# Redesigning a minibinder against an acyl carrier protein

The target is an acyl carrier protein from Actinomycetes.

Target sequence: MNQAVNQVVISDKVVAVIAGMFETSPDLLEWDMRLVDDLGLDSTSALELLMRIEDETGIEFDDDTLEQRHFETVGSLVGYTLDQLKG

Starting minibinder: SSRRLRRRLRRLLIAFRALFFIYVERYRRRLRRRGGGGEEEEELDELVEEFLEELDRFERELDENPPSEDEELEDRMIKAMDRFMEVLLQ

Predicted starting complex, target first:
Amino acid sequence: MNQAVNQVVISDKVVAVIAGMFETSPDLLEWDMRLVDDLGLDSTSALELLMRIEDETGIEFDDDTLEQRHFETVGSLVGYTLDQLKG
Amino acid sequence: SSRRLRRRLRRLLIAFRALFFIYVERYRRRLRRRGGGGEEEEELDELVEEFLEELDRFERELDENPPSEDEELEDRMIKAMDRFMEVLLQ
Repeated sequence: MNQAVNQVVISDKVVAVIAGMFETSPDLLEWDMRLVDDLGLDSTSALELLMRIEDETGIEFDDDTLEQRHFETVGSLVGYTLDQLKG
Repeated sequence: SSRRLRRRLRRLLIAFRALFFIYVERYRRRLRRRGGGGEEEEELDELVEEFLEELDRFERELDENPPSEDEELEDRMIKAMDRFMEVLLQ
């Protein structure tokens, strides 16, 4: 129960960070939106995005686990963040 | 501090490696829509090889260079990334 509530809070924070970075509303982001093709992510904004997610969630990412697949969609990045949480 | 900068540089390389092939695939789609031929595909393959060599060089420099050189290394990494992206975003 506490795990499920925490996962929702973390997911909402990640979505809010993405929305803020790309100047859109969290309500308009869909899980299957592509970070590069639909939202315009590039390498330097990816660095900023990861940093802001860590700041907002308190999670420290293990950089060695980051792969191309984690940057494909909004849902992929949320899933990666949740995986880093359970550590 | 130099520890934070070095961690940031490793993360930048990992992010750029991860995103580069997404950009390459976008560029290949544009080439195919234009009716691009084998010469343009070969030039793209050479760009990919050059990119991977440049990444390997940056990774070695991060491993071998003292932290005092990390700010200059960051500038060179960003400029190299800009050069590769300029080609791929045409």

All structures and binding outcomes here are computed from models of the complex, not measured.

## Step 1: M81E

After M81E, predicted affinity for the target is higher. Met81, on the binder's third helix, has no lasting contact with the target, whereas Glu81 forms a hydrogen bond with target Ser43. A carboxylate is a good partner for a serine hydroxyl, which may explain the gain. The substitution is carried forward.

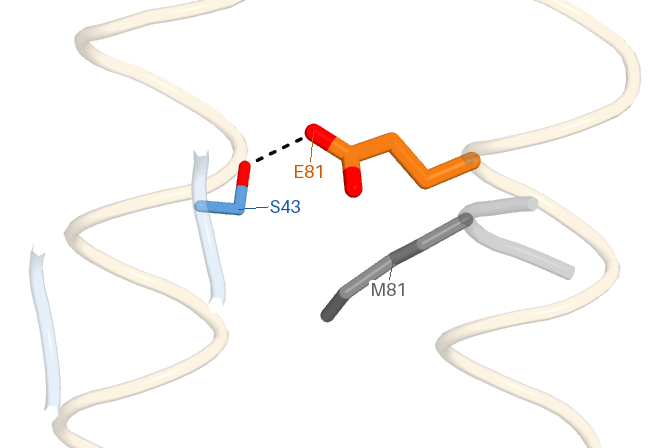
M81E beside target Ser43, with the old side chain in gray, the new one in orange and the target residue in blue. Only one of the repeated predictions is pictured each time, with dashes for its possible hydrogen bonds; a bond that most other predictions lack is treated as absent in the text.

## Step 2: L12E/F21M/I22M

Between L12E/F21M/I22M and the best design so far, predicted binding heavily favors the latter. On the binder's first helix, Leu12 touches target Ser43, Phe21 grazes target Gln68, and Ile22 rests against target Val36, Gln68 and Phe71. The variant cannot be placed reliably on the target, so its contacts are unknown and no single substitution can be blamed.

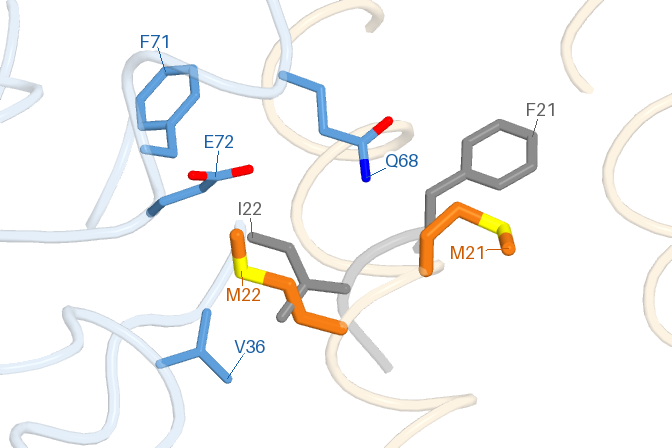
I22M and F21M near target Val36, Gln68, Phe71 and Glu72.

## Step 3: L12I

Here's the takeaway for L12I: predicted binding deteriorates sharply. Binder Leu12 lies against target Ser43, and with isoleucine no dependable binding arrangement emerges. The two side chains are the same size and both nonpolar, but isoleucine branches closer to the backbone, which suggests that shape matters here. Leucine stays.

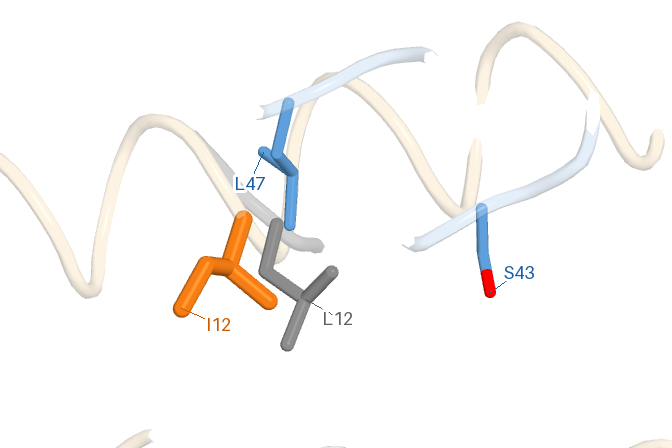
L12I with target Ser43 and Leu47.

## Step 4: L12M/E81Q

L12M/E81Q, compared with the best design so far, is predicted to reduce affinity. Both replaced residues meet target Ser43, Leu12 by close contact and Glu81 by a hydrogen bond. The variant's placement is too uncertain to tell whether flexible methionine or uncharged glutamine preserves either interaction, and neither is kept.

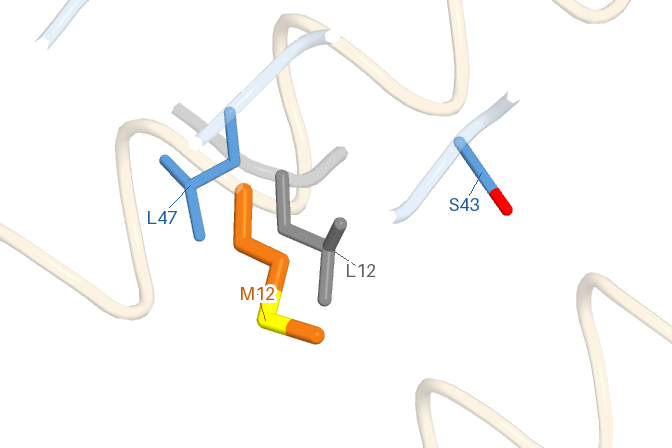
L12M with target Ser43 and Leu47.

## Step 5: I14L/L19M

The I14L/L19M variant binds worse in the model and is dropped. On the binder's first helix, Ile14 touches target Asp63 and Leu66, while Leu14 retains only Asp63. Binder Met19 keeps leucine's contacts with target Leu41, Asp42, Ala46 and Phe71, and adds Val36 and Ser43. Losing Leu66, or holding a flexible methionine still, may outweigh that wider reach.

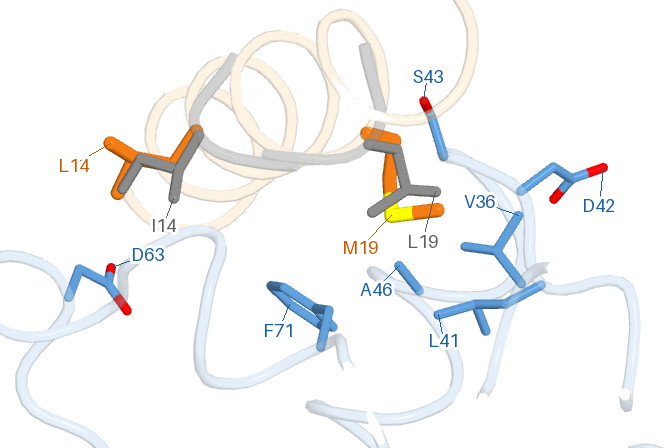
L19M and I14L among target Val36, Leu41, Asp42, Ser43, Ala46, Asp63 and Phe71.

## Step 6: A18Y/L19E/R26H

Under A18Y/L19E/R26H, the interface is expected to become much weaker. Binder Ala18 sits against target Gln68 and Phe71, binder Leu19 covers a largely nonpolar patch, and binder Arg26 forms a salt bridge with target Asp37.

The variant gives no trustworthy complex and is discarded. Crowding by tyrosine, a negative charge beside target Asp42 and a lost salt bridge are all plausible causes.

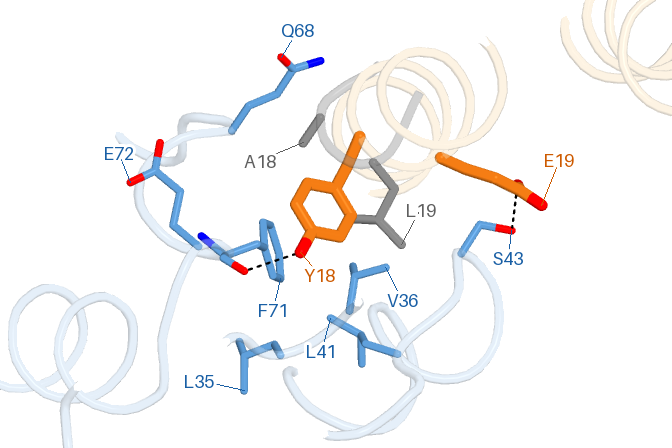
A18Y and L19E near target Leu35, Val36, Leu41, Ser43, Gln68, Phe71 and Glu72.

## Step 7: R11P

After R11P, computed affinity is far lower. Arg11, in the binder's first helix, lies along target Leu47 and Leu50 and forms salt bridges with target Glu54 and Asp63. Where the variant would sit is unclear, but proline lacks both arginine's reach and the backbone NH that a helix needs, so it probably disrupts this stretch. It is not adopted.

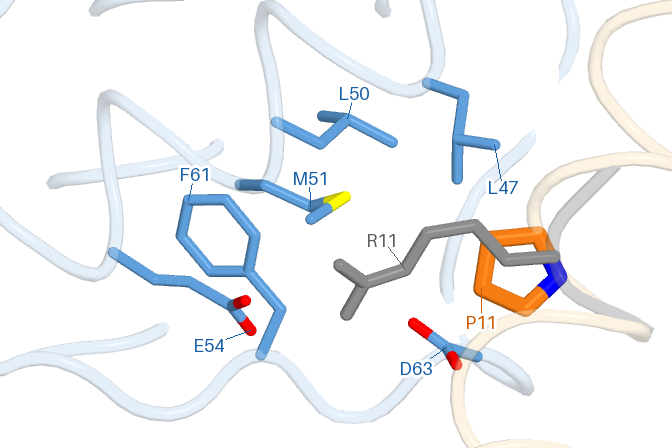
R11P laid onto the earlier design's pose, with target Leu47, Leu50, Met51, Glu54, Phe61 and Asp63.

## Step 8: F21H

F21H versus the best design so far is roughly a tie in predicted binding. Phenylalanine and histidine both just brush target Gln68. Binder position 21 seems to lie at the rim of the interface, where a more polar ring makes little difference. Phe21 remains.

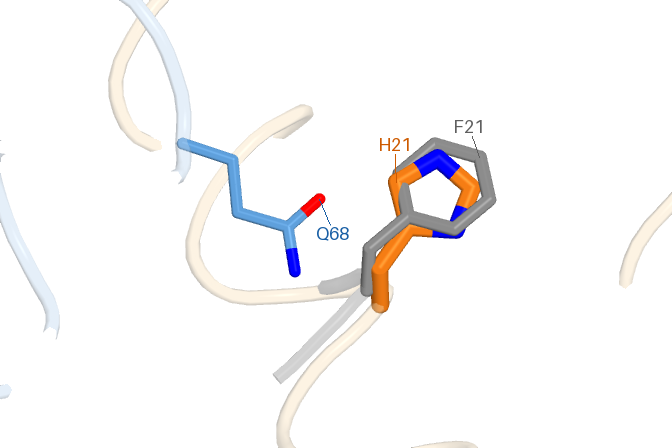
F21H beside target Gln68.

## Step 9: A15V/R29A

The takeaway for A15V/R29A: predicted binding improves greatly. On the binder's first helix, Val15 touches target Ser43 as alanine did, while Ala29 gives up arginine's glancing contact with target Asp37. Elsewhere, binder Glu25 gains a hydrogen bond to target Gln68 but nears the like-charged target Glu72, and binder Leu19 loses target Leu41.

Valine may fill space more snugly, though these contacts do not explain so large a gain or show which substitution supplies it. Both are carried forward.

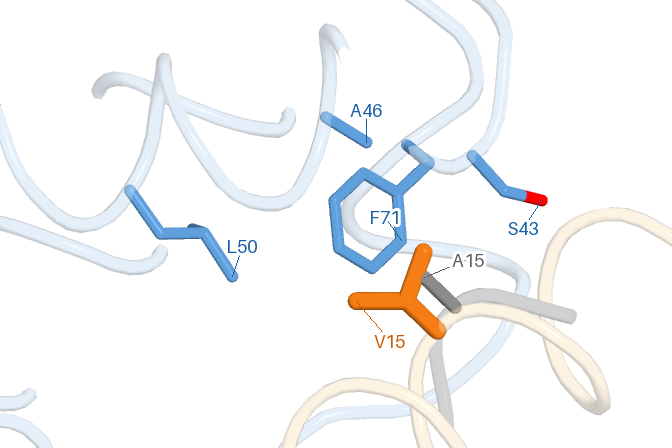
A15V with target Ser43, Ala46, Leu50 and Phe71.

## Step 10: R11K/F16W/F21Y

Compared with the best design so far, R11K/F16W/F21Y is predicted to reduce affinity severely. Binder Lys11 keeps the salt bridges to target Glu54 and Asp63 but loses target Leu50. Binder Trp16 still meets target Ser43, and binder Tyr21 still skims target Gln68.

Among other shifts, binder Ile22 leaves target Phe71, and binder Glu25 loses its hydrogen bond. Reduced nonpolar contact may contribute, but the substitutions' effects cannot be separated. None is kept.

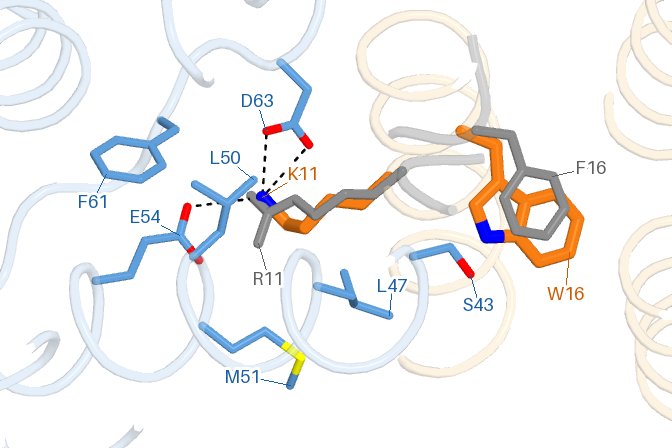
R11K and F16W with target Ser43, Leu47, Leu50, Met51, Glu54, Phe61 and Asp63.

## Step 11: L19F/F21N

For the L19F/F21N variant, modelled binding is worse. Binder Leu19 now touches target Asp42, Ser43 and Phe71, and phenylalanine extends that to Val36, Leu41 and Ala46. Binder Asn21 stays in faint contact with target Gln68. However, binder Ile22 loses target Phe71 and binder Glu25 loses its bond to Gln68, so local gains may be offset nearby. The pair is set aside.

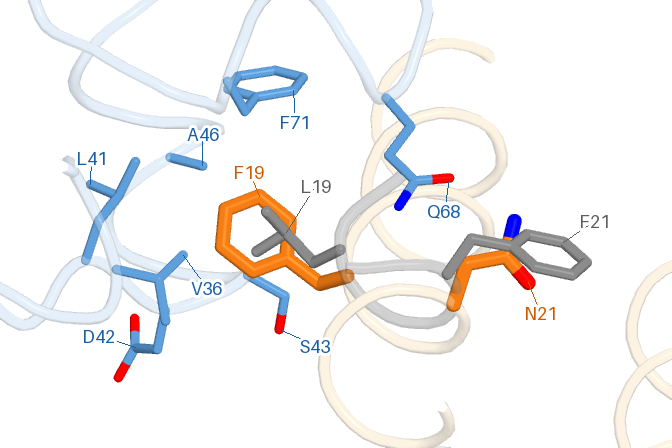
L19F and F21N with target Val36, Leu41, Asp42, Ser43, Ala46, Gln68 and Phe71.

## Step 12: I14A/F16L/L19F

Under I14A/F16L/L19F, the interface is predicted to weaken. Binder Ala14 retains target Asp63 and Leu66, and binder Phe19 again spreads across its wider patch, but binder Leu16 hardly reaches target Ser43.

Although binder Ala18 gains target Glu67, the binder's Arg8, Ile22 and Tyr23 lose target Leu47, Phe71 and Val36, respectively. These scattered losses could account for the decline, and the variant is dropped.

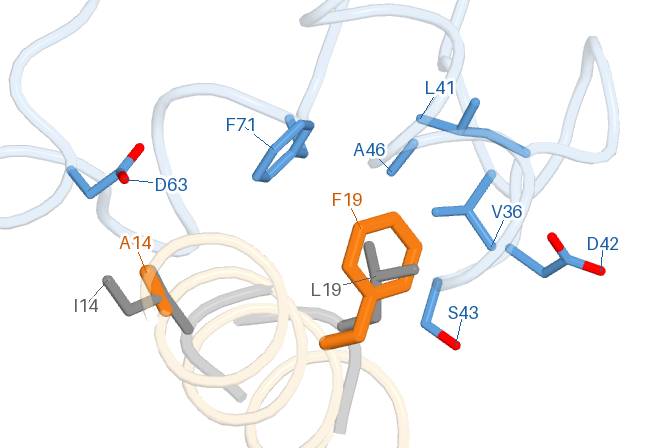
L19F and I14A with target Val36, Leu41, Asp42, Ser43, Ala46, Asp63 and Phe71.

## Step 13: F16L/V24G

After F16L/V24G, predicted affinity is about the same, and the design stays as it was. Here binder Leu16 maintains phenylalanine's contact with target Ser43, and binder position 24 has no regular partner before or after. Binder Glu81 engages Ser43 more fully, while binder Leu19 loses target Phe71 and binder Glu25 loses its hydrogen bond. The changes may simply cancel.

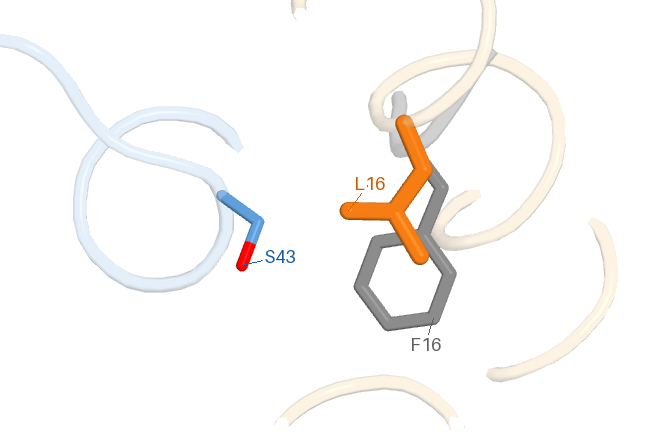
F16L beside target Ser43.

## Step 14: R10A

In predicted binding, R10A loses to the best design so far. Neither arginine nor alanine at binder position 10 makes persistent contact with the target, so contacts do not explain this. One possibility is that a positive charge helps attract this acidic target from a distance. Arg10 stays.

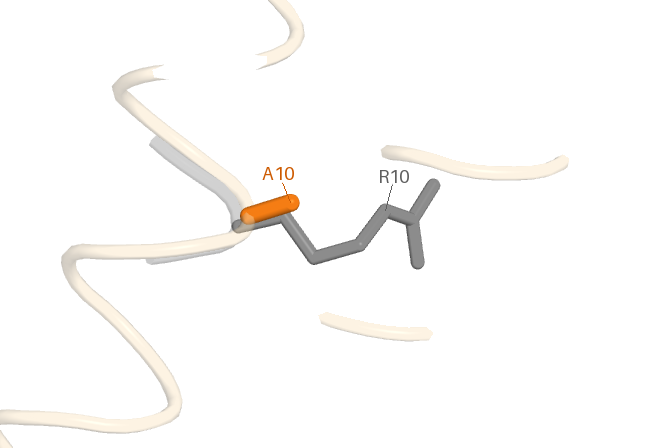
R10A, with no target residue close enough to be drawn.

## Step 15: R11M/I14A/L19F

Here's the takeaway for R11M/I14A/L19F: predicted binding improves. Binder Met11 gives up the salt bridges to target Glu54 and Asp63, still touches target Leu47, Leu50 and Asp63, and adds Met51 and Phe61. Binder Ala14 holds target Asp63 and Leu66, and binder Phe19 adds target Val36, Leu41 and Ala46. Meanwhile, binder Phe16 loses target Ser43, and binder Ile22 loses target Val36 and Phe71.

I14A and L19F fared worse alongside F16L in step 12, which hints that methionine suits this nonpolar patch, although R11M is not tested alone. All three are carried forward.

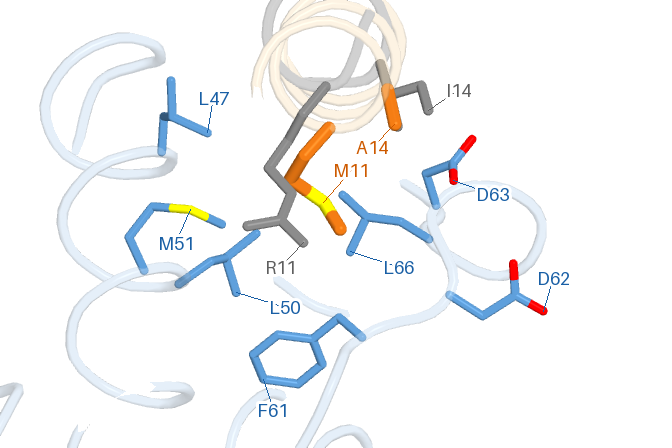
R11M and I14A with target Leu47, Leu50, Met51, Phe61, Asp62, Asp63 and Leu66.

## Step 16: R26Q/E74F

R26Q/E74F is predicted to lower affinity relative to the best design so far. Binder Arg26 leans on target Val36 and pairs with the charge of target Asp37, whereas Gln26 offers only a hydrogen bond to Asp37. Position 74, on the binder's third helix, has no consistent target contact either way. The lost salt bridge seems the likelier cause, though E74F could affect the binder itself. Neither is kept.

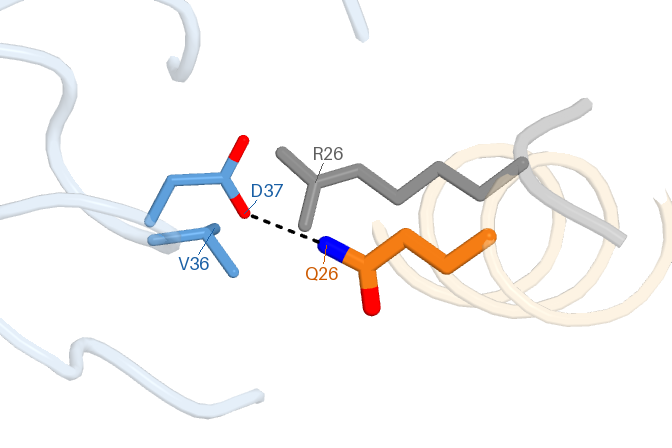
R26Q with target Val36 and Asp37.

## Step 17: F21N/G36R/S68E

The F21N/G36R/S68E variant is expected to bind about as well as the best design so far. Binder Asn21 grazes target Gln68 as phenylalanine does. Binder positions 36, in a loop, and 68, in the third helix, remain off the interface. Binder Phe16 regains target Ser43 without evident benefit, and the substitutions are not adopted.

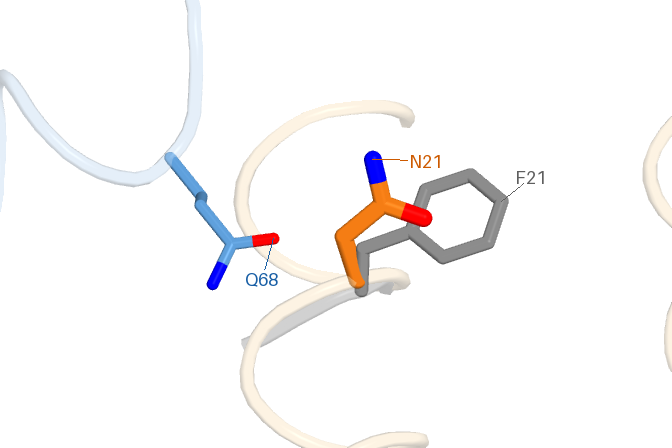
F21N beside target Gln68.

## Step 18: F19Y/F21L/I22V

Under F19Y/F21L/I22V, the modelled interface becomes far weaker. Binder Tyr19 forms a hydrogen bond to the backbone of target Leu41 and keeps Asp42 and Ser43, but loses Val36, Ala46 and Phe71. Binder Leu21 takes over Ile22's contact and backbone hydrogen bond with target Gln68, while binder Val22 meets target Val36.

New salt bridges from binder Arg10 to target Asp63 and Asp64 do not rescue the variant. Tyrosine's hydroxyl may draw the ring off its nonpolar patch, though the other substitutions could share the blame.

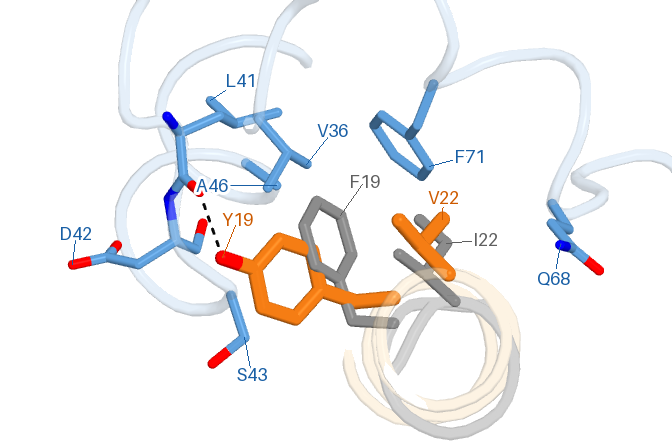
F19Y and I22V with target Val36, Leu41, Asp42, Ser43, Ala46, Gln68 and Phe71.

## The final design

The best design overall comes from step 15 and carries R11M/I14A/A15V/L19F/R29A/M81E. It is predicted to bind far better than the starting design, and its interface is modelled with confidence.

Final sequence: SSRRLRRRLRMLLAVFRAFFFIYVERYRARLRRRGGGGEEEEELDELVEEFLEELDRFERELDENPPSEDEELEDRMIKAEDRFMEVLLQ

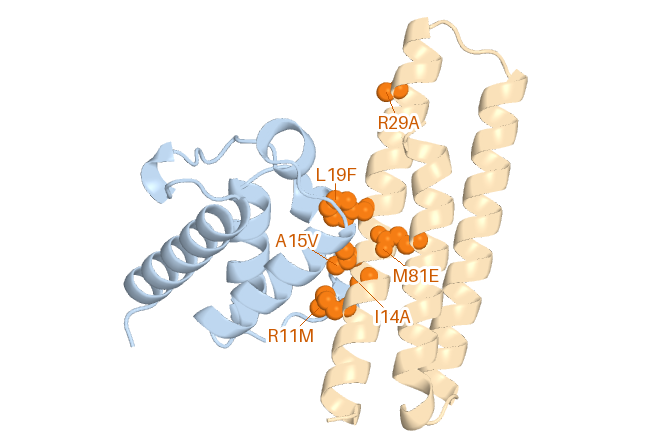
The whole final complex, with the target in pale blue, the binder in pale orange and side chains that differ from the start as orange spheres.

## What this target wants from a binder

The predictions favor a helix with a nonpolar face, despite the target's many acidic residues. Binder Met11 covers target Leu47, Leu50, Met51 and Phe61, while binder Phe19 covers the patch around target Val36, Leu41, Ala46 and Phe71. Between them, the binder's compact Ala14, Val15 and Ala18 sit close to the target, and its Leu12 and Ile22 meet target Leu47 and Gln68, respectively. Context matters, since Phe19 and Ala14 come out ahead only together with Met11.

Around that face, the favored design has polar partners. Binder Arg7 and Arg26 pair with target Glu54 and Asp37, respectively, and binder Glu81 forms a hydrogen bond with target Ser43. Arginine is also preferred to alanine at binder position 10, while position 21 can accept histidine or asparagine.

The predictions argue against proline at binder position 11 and against even a conservative replacement of Leu12. With less certainty, because the substitutions came in groups, they disfavor lysine at 11, tyrosine at 18, glutamate or tyrosine at 19, and the loss of Arg26.